The target was a bacterial cyclic nucleotide-binding domain-containing protein.

Target sequence: MNINKDLHNLISEIPVFQGFDAEDTEILSQYLFPKELPMDGIVCKEGQHGSFLSFVVSGKLDIIKTVDNKEVIISTISRGDSLGEMALIDGLTRSATVRACNDSTILILRRDSFNTLLEKHPQVGIKILKGVARLLSLNLRKASAQITTYMTMAQ

Starting minibinder sequence: MPSRAFRRLRRLLRRARRRIPDPDEFRRQLRRLERSDNPDKFILIILLIMEFIFRAFSGDEDVPVSASDFDEMSEEELRELIEEFEEYVEQ

Computed backbone of the complex, before any changes:
Amino acid sequence: MNINKDLHNLISEIPVFQGFDAEDTEILSQYLFPKELPMDGIVCKEGQHGSFLSFVVSGKLDIIKTVDNKEVIISTISRGDSLGEMALIDGLTRSATVRACNDSTILILRRDSFNTLLEKHPQVGIKILKGVARLLSLNLRKASAQITTYMTMAQ
Amino acid sequence: MPSRAFRRLRRLLRRARRRIPDPDEFRRQLRRLERSDNPDKFILIILLIMEFIFRAFSGDEDVPVSASDFDEMSEEELRELIEEFEEYVEQ
């Protein structure tokens, strides 16, 4: 069997774990919880405490916010996407509801598990923090560009 | 003849069962994973077993379980380990 190789292949598809070698992956695998969700299954609800980072392995999930008592789908995520990067760091409540559109599988890295990983394997933990920082930096650049576009469209 | 890895992992699973009083989350996820069409479901079940063991011993210094431990077992031994895990989380 080639379990370690198959895990490495799976992890390498997730951008937050960019730069992980096989040893990093072997260590990380001790801290990941897989969760299978049926259609309409909830990963987290807006306003609830949810101190974990999630990565989509398969399926599609909607990011939903409540606006004027209506659910609004802000975006849809799929294999390779992650969410909850900030919750890993600050432990604050979730800003959106995440709901499966179909049968979906995610990997969960809980904040307490990450804190243990950071303590026992700081080199791996630092790689994860760099990956989270990179993702947050990209998201901030996208948001900034979108704001600039809206401002220029007012002409 | 069971491998050293299989005997070690079975022992760790038995110890973990005694330390996790409510395996409901693991049971639900195992059932869903077994029914899923996910091509990676076998790997995901192994991750679930690793997390079960990790959670049981999170207060201890170190009870290392890694993918390498599972690679030392035959496919039949791994199937037996998964069946035993299923028994532990069913009740």
């Amino acid at each position: 069997m080639n379990i370690n190789k198959d895990l490495h292949n799976l992890i390498s598809e997730i951008p937050v774990f960019q730069g992980f070698d096989a040893e990093d992956t072997e260590i990380l695998s001790q801290y990941l919880f897989p969760k299978e969700l049926p259609m309409d299954g909830i990963v987290c609800k807006e306003g609830q405490h949810g101190s974990f980072l999630s990565f989509v392995v398969s399926g599609k999930l909607d990011i939903i916010k409540t606006v004027d008592n209506k659910e609004v789908i802000i975006s849809t995520i799929s294999r390779g996407d992650s969410l909850g990067e900030m919750a890993l760091i600050d432990g604050l409540t979730r800003s959106a509801t995440v709901r499966a559109c179909n049968d979906s599988t995610i990997l969960i890295l809980r904040r307490d598990s990450f804190n243990t990983l950071l303590e026992k394997h700081p080199q791996v933990g630092i790689k994860i923090l760099k990956g989270v920082a990179r993702l947050l930096s990209l998201n901030l650049r996208k948001a900034s560009a979108q704001i600039t576009t809206y401002m220029t469209m007012a002409q | 003849m069971p491998s050293r890895a299989f005997r070690r992992l079975r022992r760790l699973l038995r110890r973990a069962r005694r330390r996790i009083p409510d395996p409901d989350e693991f049971r639900r996820q195992l059932r869903r994973l077994e029914r899923s069409d996910n091509p990676d479901k076998f790997i995901l079940i192994i991750l679930l077993i690793m997390e079960f063991i990790f959670r049981a011993f999170s207060g201890d210094e170190d009870v290392p379980v890694s993918a390498s431990d599972f690679d030392e077992m035959s496919e039949e031994e791994l199937r037996e380990l998964i069946e035993e895990f299923e028994e532990y989380v069913e009740q």

All structures, and all judgments of whether binding rose, fell or held, were computed rather than measured.

The first trial, L47->F, replaced a leucine in the binder's third helix that rested against target L7, S29 and P34. In silico, the replacement lowered affinity. No reliable binding arrangement emerged, perhaps because a rigid ring fitted this site poorly.

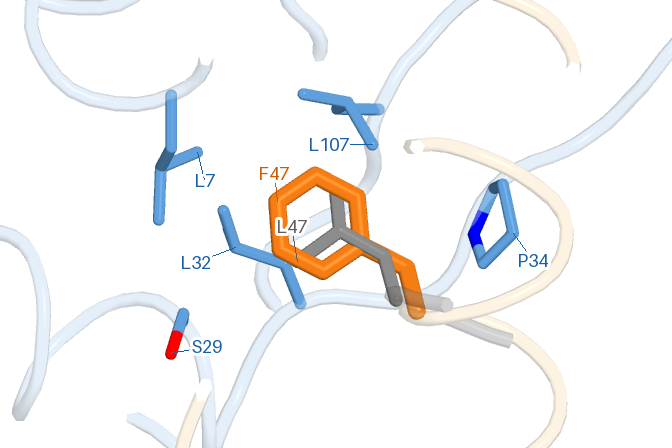
L47->F near target L7, S29, L32, P34 and L107, with the old side chain gray, the new one orange and target residues blue. These views use one predicted model apiece and draw its polar contacts as dashes; a bond that most other predictions lack is treated as absent in the text.

Next came E51->V + S68->E + F70->M. Binder E51 lay against target F33, S68 hydrogen-bonded to target E26, and F70 grazed target I3. The combination was predicted to be unfavorable for binding. Its placement was uncertain and no single replacement could be blamed, though E68 might have repelled target E26.

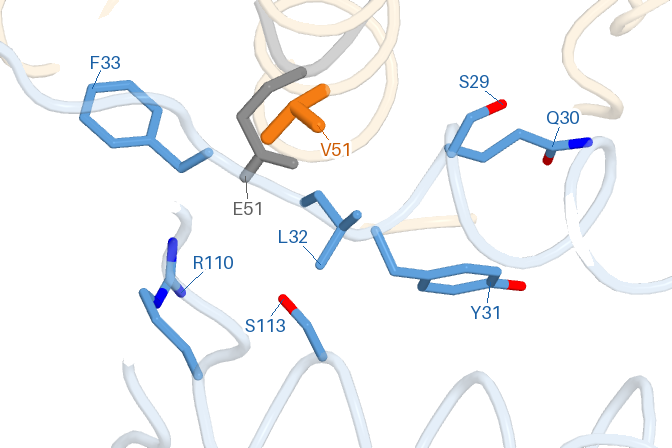
E51->V, overlaid on the earlier design's pose, with target S29 through F33, R110 and S113.

M50->I changed a third-helix residue touching target S29. When it was introduced, predicted binding declined sharply. The complex could not be modelled with confidence; possibly isoleucine, branched close to the backbone, lacked methionine's reach and flexibility.

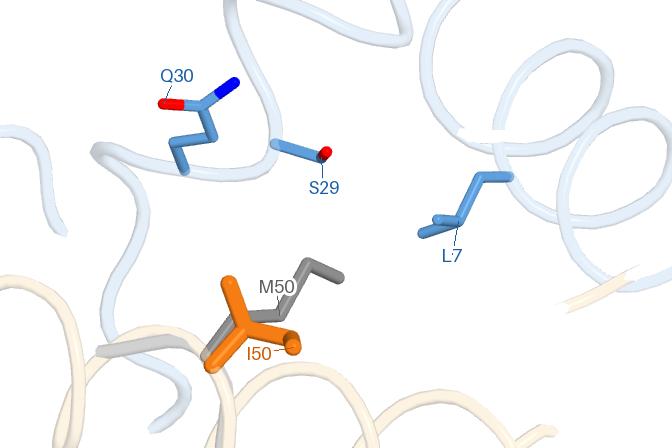
M50->I, overlaid on the earlier design's pose, with target L7, S29 and Q30.

I43->V shortened a side chain that met target I3, D6 and L7. Predicted affinity was essentially unaltered. Valine kept D6 and L7 but lost I3, suggesting that this contact was dispensable. Isoleucine was nevertheless retained.

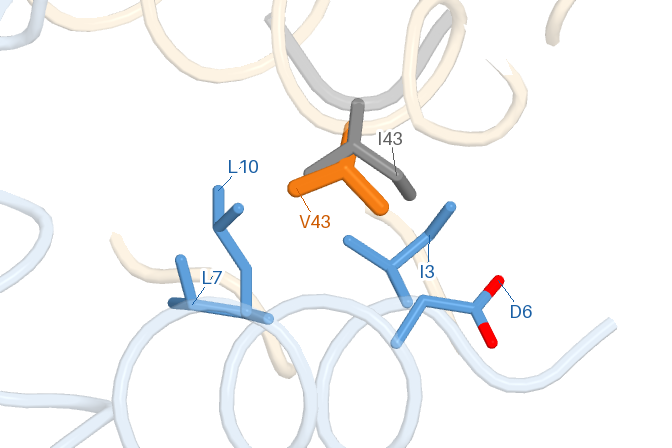
I43->V with target I3, D6, L7 and L10.

E51->N concerned the glutamate beside target F33. The variant's computed affinity was far higher than that of the best design so far, and it was carried forward. Asparagine kept the F33 contact and hydrogen-bonded to the backbone of target L32, although binder V65 lost its bond to target Q30. A neutral amide probably suited this site because it could donate a hydrogen bond, unlike the side chains of glutamate or valine.

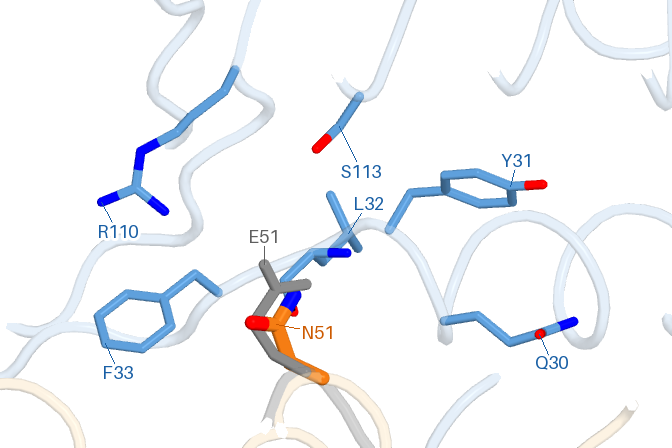
E51->N with target Q30 through F33, R110 and S113.

L47->M again replaced the leucine against target L7, S29 and P34. With it, the binder was predicted to bind more tightly, and this became the best design so far. Methionine kept those partners and reached target L32 and L107. Binder N51 also gained a bond to the target Q30 backbone, and binder F54 reached target T116. A flexible chain apparently filled this hydrophobic site better than leucine or phenylalanine.

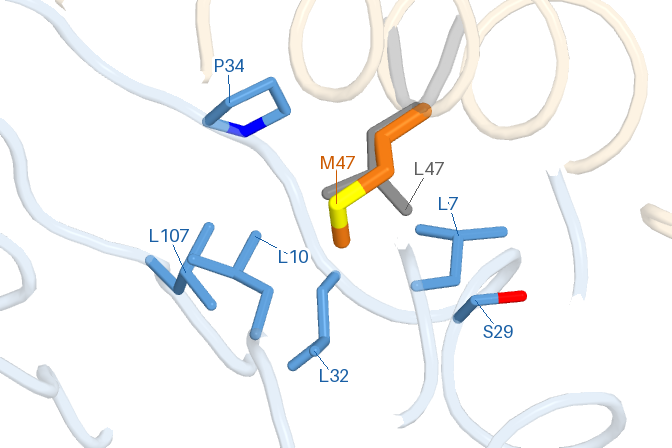
L47->M with target L7, L10, S29, L32, P34 and L107.

In E25->L + F26->H + R55->L, the first two residues, on the binder's second helix, touched target F33, while R55 sat near the like-charged target R110. In silico, the set lowered affinity. H26 still met F33, L25 only brushed it, L55 had no lasting partner, and binder N51 lost its bond to target Q30. Looser packing around F33 may have outweighed any relief of repulsion.

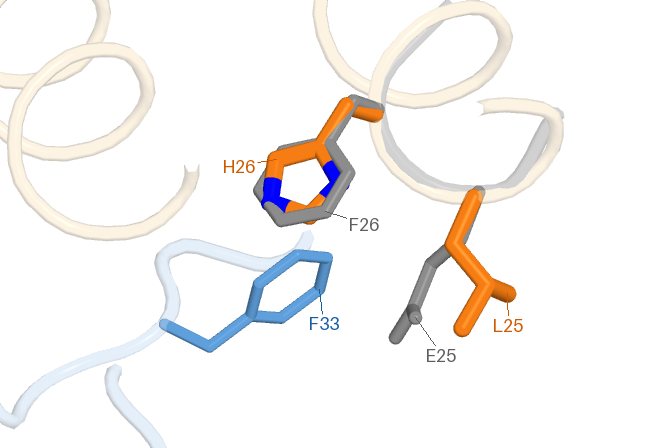
E25->L and F26->H with target F33.

Q29->D altered a second-helix glutamine that lay against target F33 and K35 and hydrogen-bonded to the E36 backbone. It was predicted to be strongly unfavorable. Aspartate kept the bond but left F33 and K35, while binder L44 and L48 lost contact with target P34 and F33, respectively. New salt bridges elsewhere did not compensate. The shorter, charged side chain probably unsettled packing along this strand.

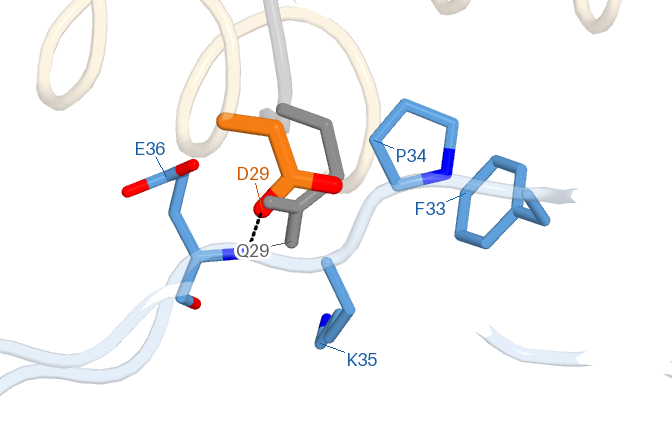
Q29->D with target F33, P34, K35 and E36.

P23->V + F42->D + I43->V involved a binder loop proline with no regular partner, a phenylalanine against target M1, and the isoleucine against target I3, D6 and L7. When they were introduced, modelled binding declined. Neither V23 nor D42 held on to the target, and V43 lost I3. Since I43->V alone had been tolerated earlier, suspicion fell on the other two, particularly the exchange of a hydrophobic ring for a charge.

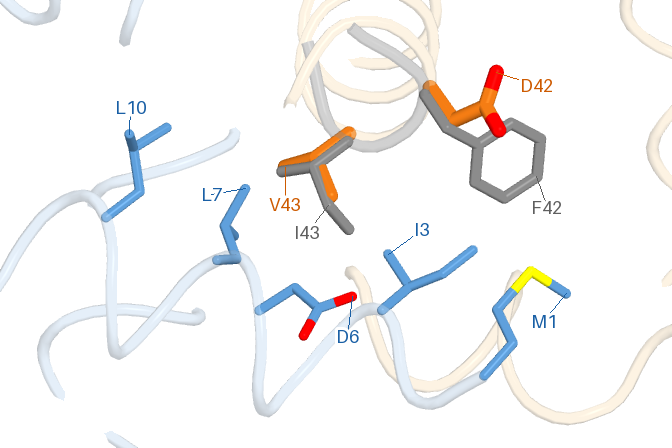
I43->V and F42->D with target M1, I3, D6, L7 and L10.

The next trial was N38->H + L48->K + A67->W. Binder N38 hydrogen-bonded to target T105, L48 covered target F33 and P34, and A67 touched target I3 and N4. Predicted affinity was severely compromised. H38 kept its bond, K48 bonded to the target P34 backbone, and W67 reached target L7, E26 and S29. However, binder positions 25, 26, 29 and 48 all lost target F33. Uncovering that ring plausibly cost more than the new contacts supplied, though no replacement was tested alone.

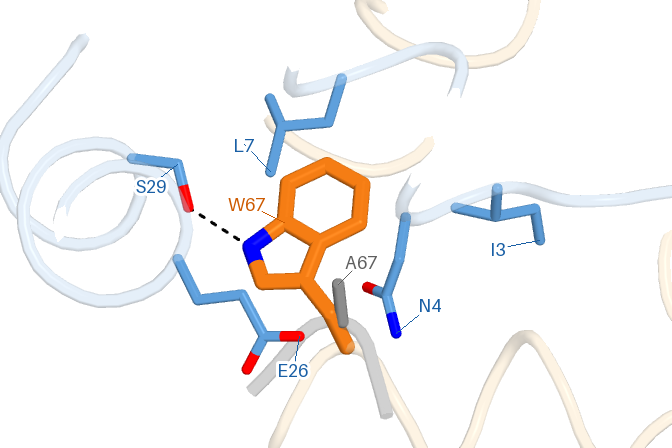
A67->W with target I3, N4, L7, E26 and S29.

D62->S replaced a binder loop aspartate that formed a salt bridge with target K120. The variant's computed affinity was about the same, and it was not adopted. Serine found no stable partner, so the bridge seemed to contribute little, as is common for exposed ion pairs.

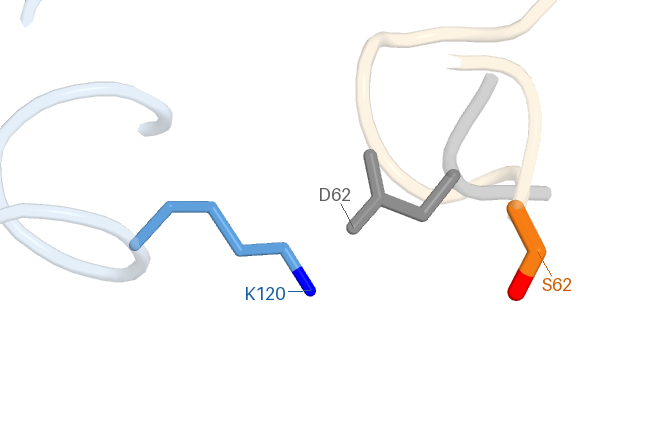
D62->S with target K120.

F54->I changed a third-helix ring that contacted target Y31, S113 and T116. With it, the binder was expected to bind less tightly. Isoleucine met only target Q30, while binder M50 and N51 lost their contacts with that residue. The smaller side chain probably could not span the ring's former site.

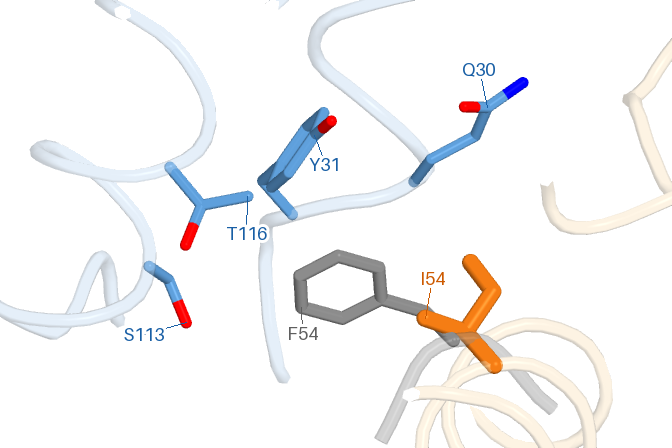
F54->I with target Q30, Y31, S113 and T116.

Q29->R + R55->K + V65->A altered the glutamine against target F33, K35 and E36, the arginine near target R110, and a loop valine grazing target Q30. In silico, affinity dropped steeply. R29 bonded to the target P34 backbone instead of E36 and brought positive charge close to K35. K55 had no consistent partner, and A65 still grazed Q30. Binder R32 and N51 each lost a bond to the target backbone. Repulsion at position 29 was a plausible cause, but was not isolated.

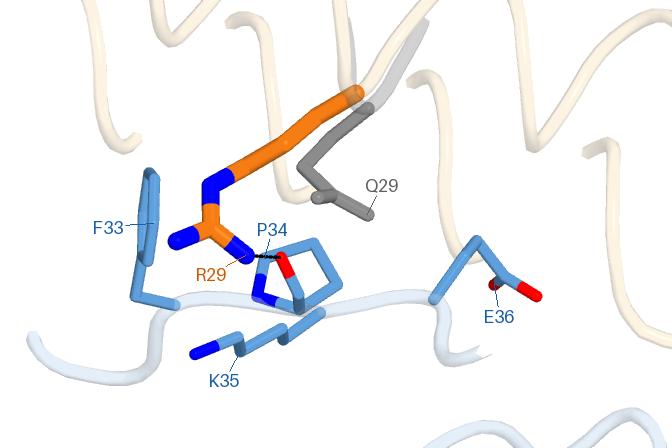
Q29->R with target F33, P34, K35 and E36.

D40->E lengthened a binder loop residue that only skimmed target L10 and V57. It was predicted to be unfavorable. Glutamate formed a salt bridge with target R79, while binder M47 lost target S29 and binder D62 lost target K120. These contacts did not clearly explain the decline.

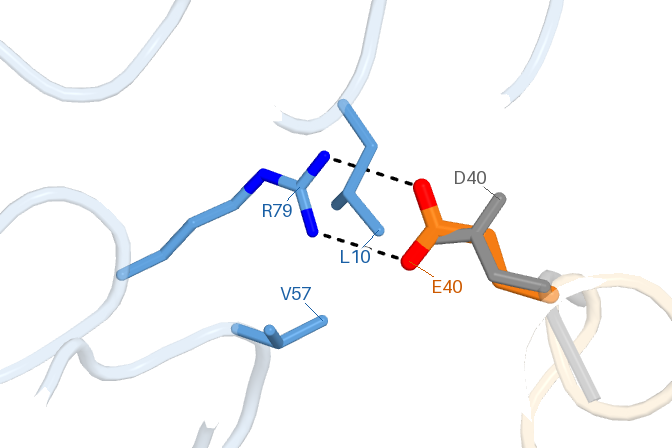
D40->E with target L10, V57 and R79.

In L33->F + S66->R + E75->Y, binder L33 touched target E36, S66 hydrogen-bonded to target E26, and E75 lay against target M1. When these were introduced, predicted binding improved, and all were kept. The binder's new F33 spread across target P34, K35 and E36. R66 rested on target E26 without the hydrogen bond, and Y75 on target M1. Broader aromatic packing may have helped, but the credit belonged to the set.

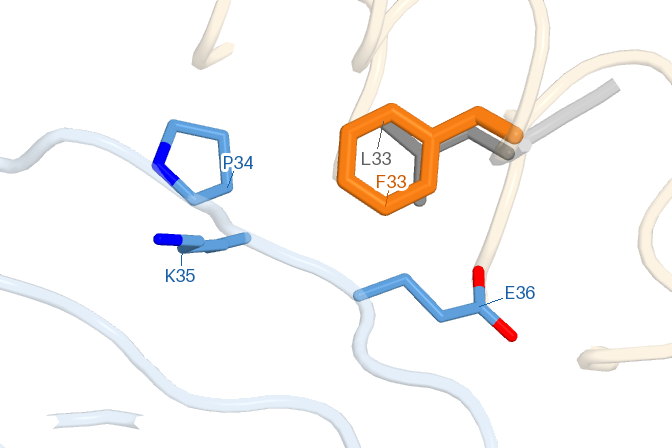
Binder L33->F with target P34, K35 and E36.

The best design overall carried E51->N + L47->M + L33->F + S66->R + E75->Y. It was predicted to bind far better than the starting design, through a confidently modelled interface.

Final sequence: MPSRAFRRLRRLLRRARRRIPDPDEFRRQLRRFERSDNPDKFILIIMLIMNFIFRAFSGDEDVPVRASDFDEMSYEELRELIEEFEEYVEQ

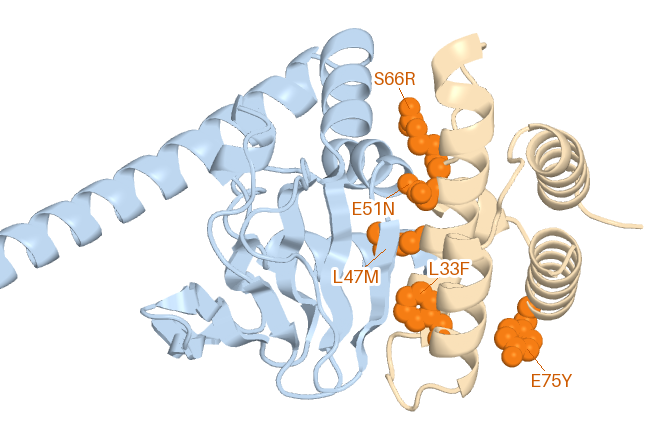
The final complex, with the target pale blue, the binder pale orange and side chains that differ from the start as orange spheres.

Against this target, the predictions favored close packing and hydrogen bonds to the backbone from Q30 to E36. On the binder's third helix, that meant flexible methionine at 47, a neutral amide at 51, methionine over isoleucine at 50, and an aromatic ring at 54. They also favored keeping target F33 covered by binder E25, F26, Q29 and L48, with glutamine rather than a charged residue at 29. Aromatics at binder 33 and 75 and arginine at 66 were supported only as a group, while positions 43 and 62 tolerated smaller side chains.

The predictions argued against a ring at binder 47 and, less certainly, charges at the hydrophobic positions 42 and 48. They gave little reason to pursue salt bridges to target R79 or K120, or to accept new contacts at the cost of exposing target F33.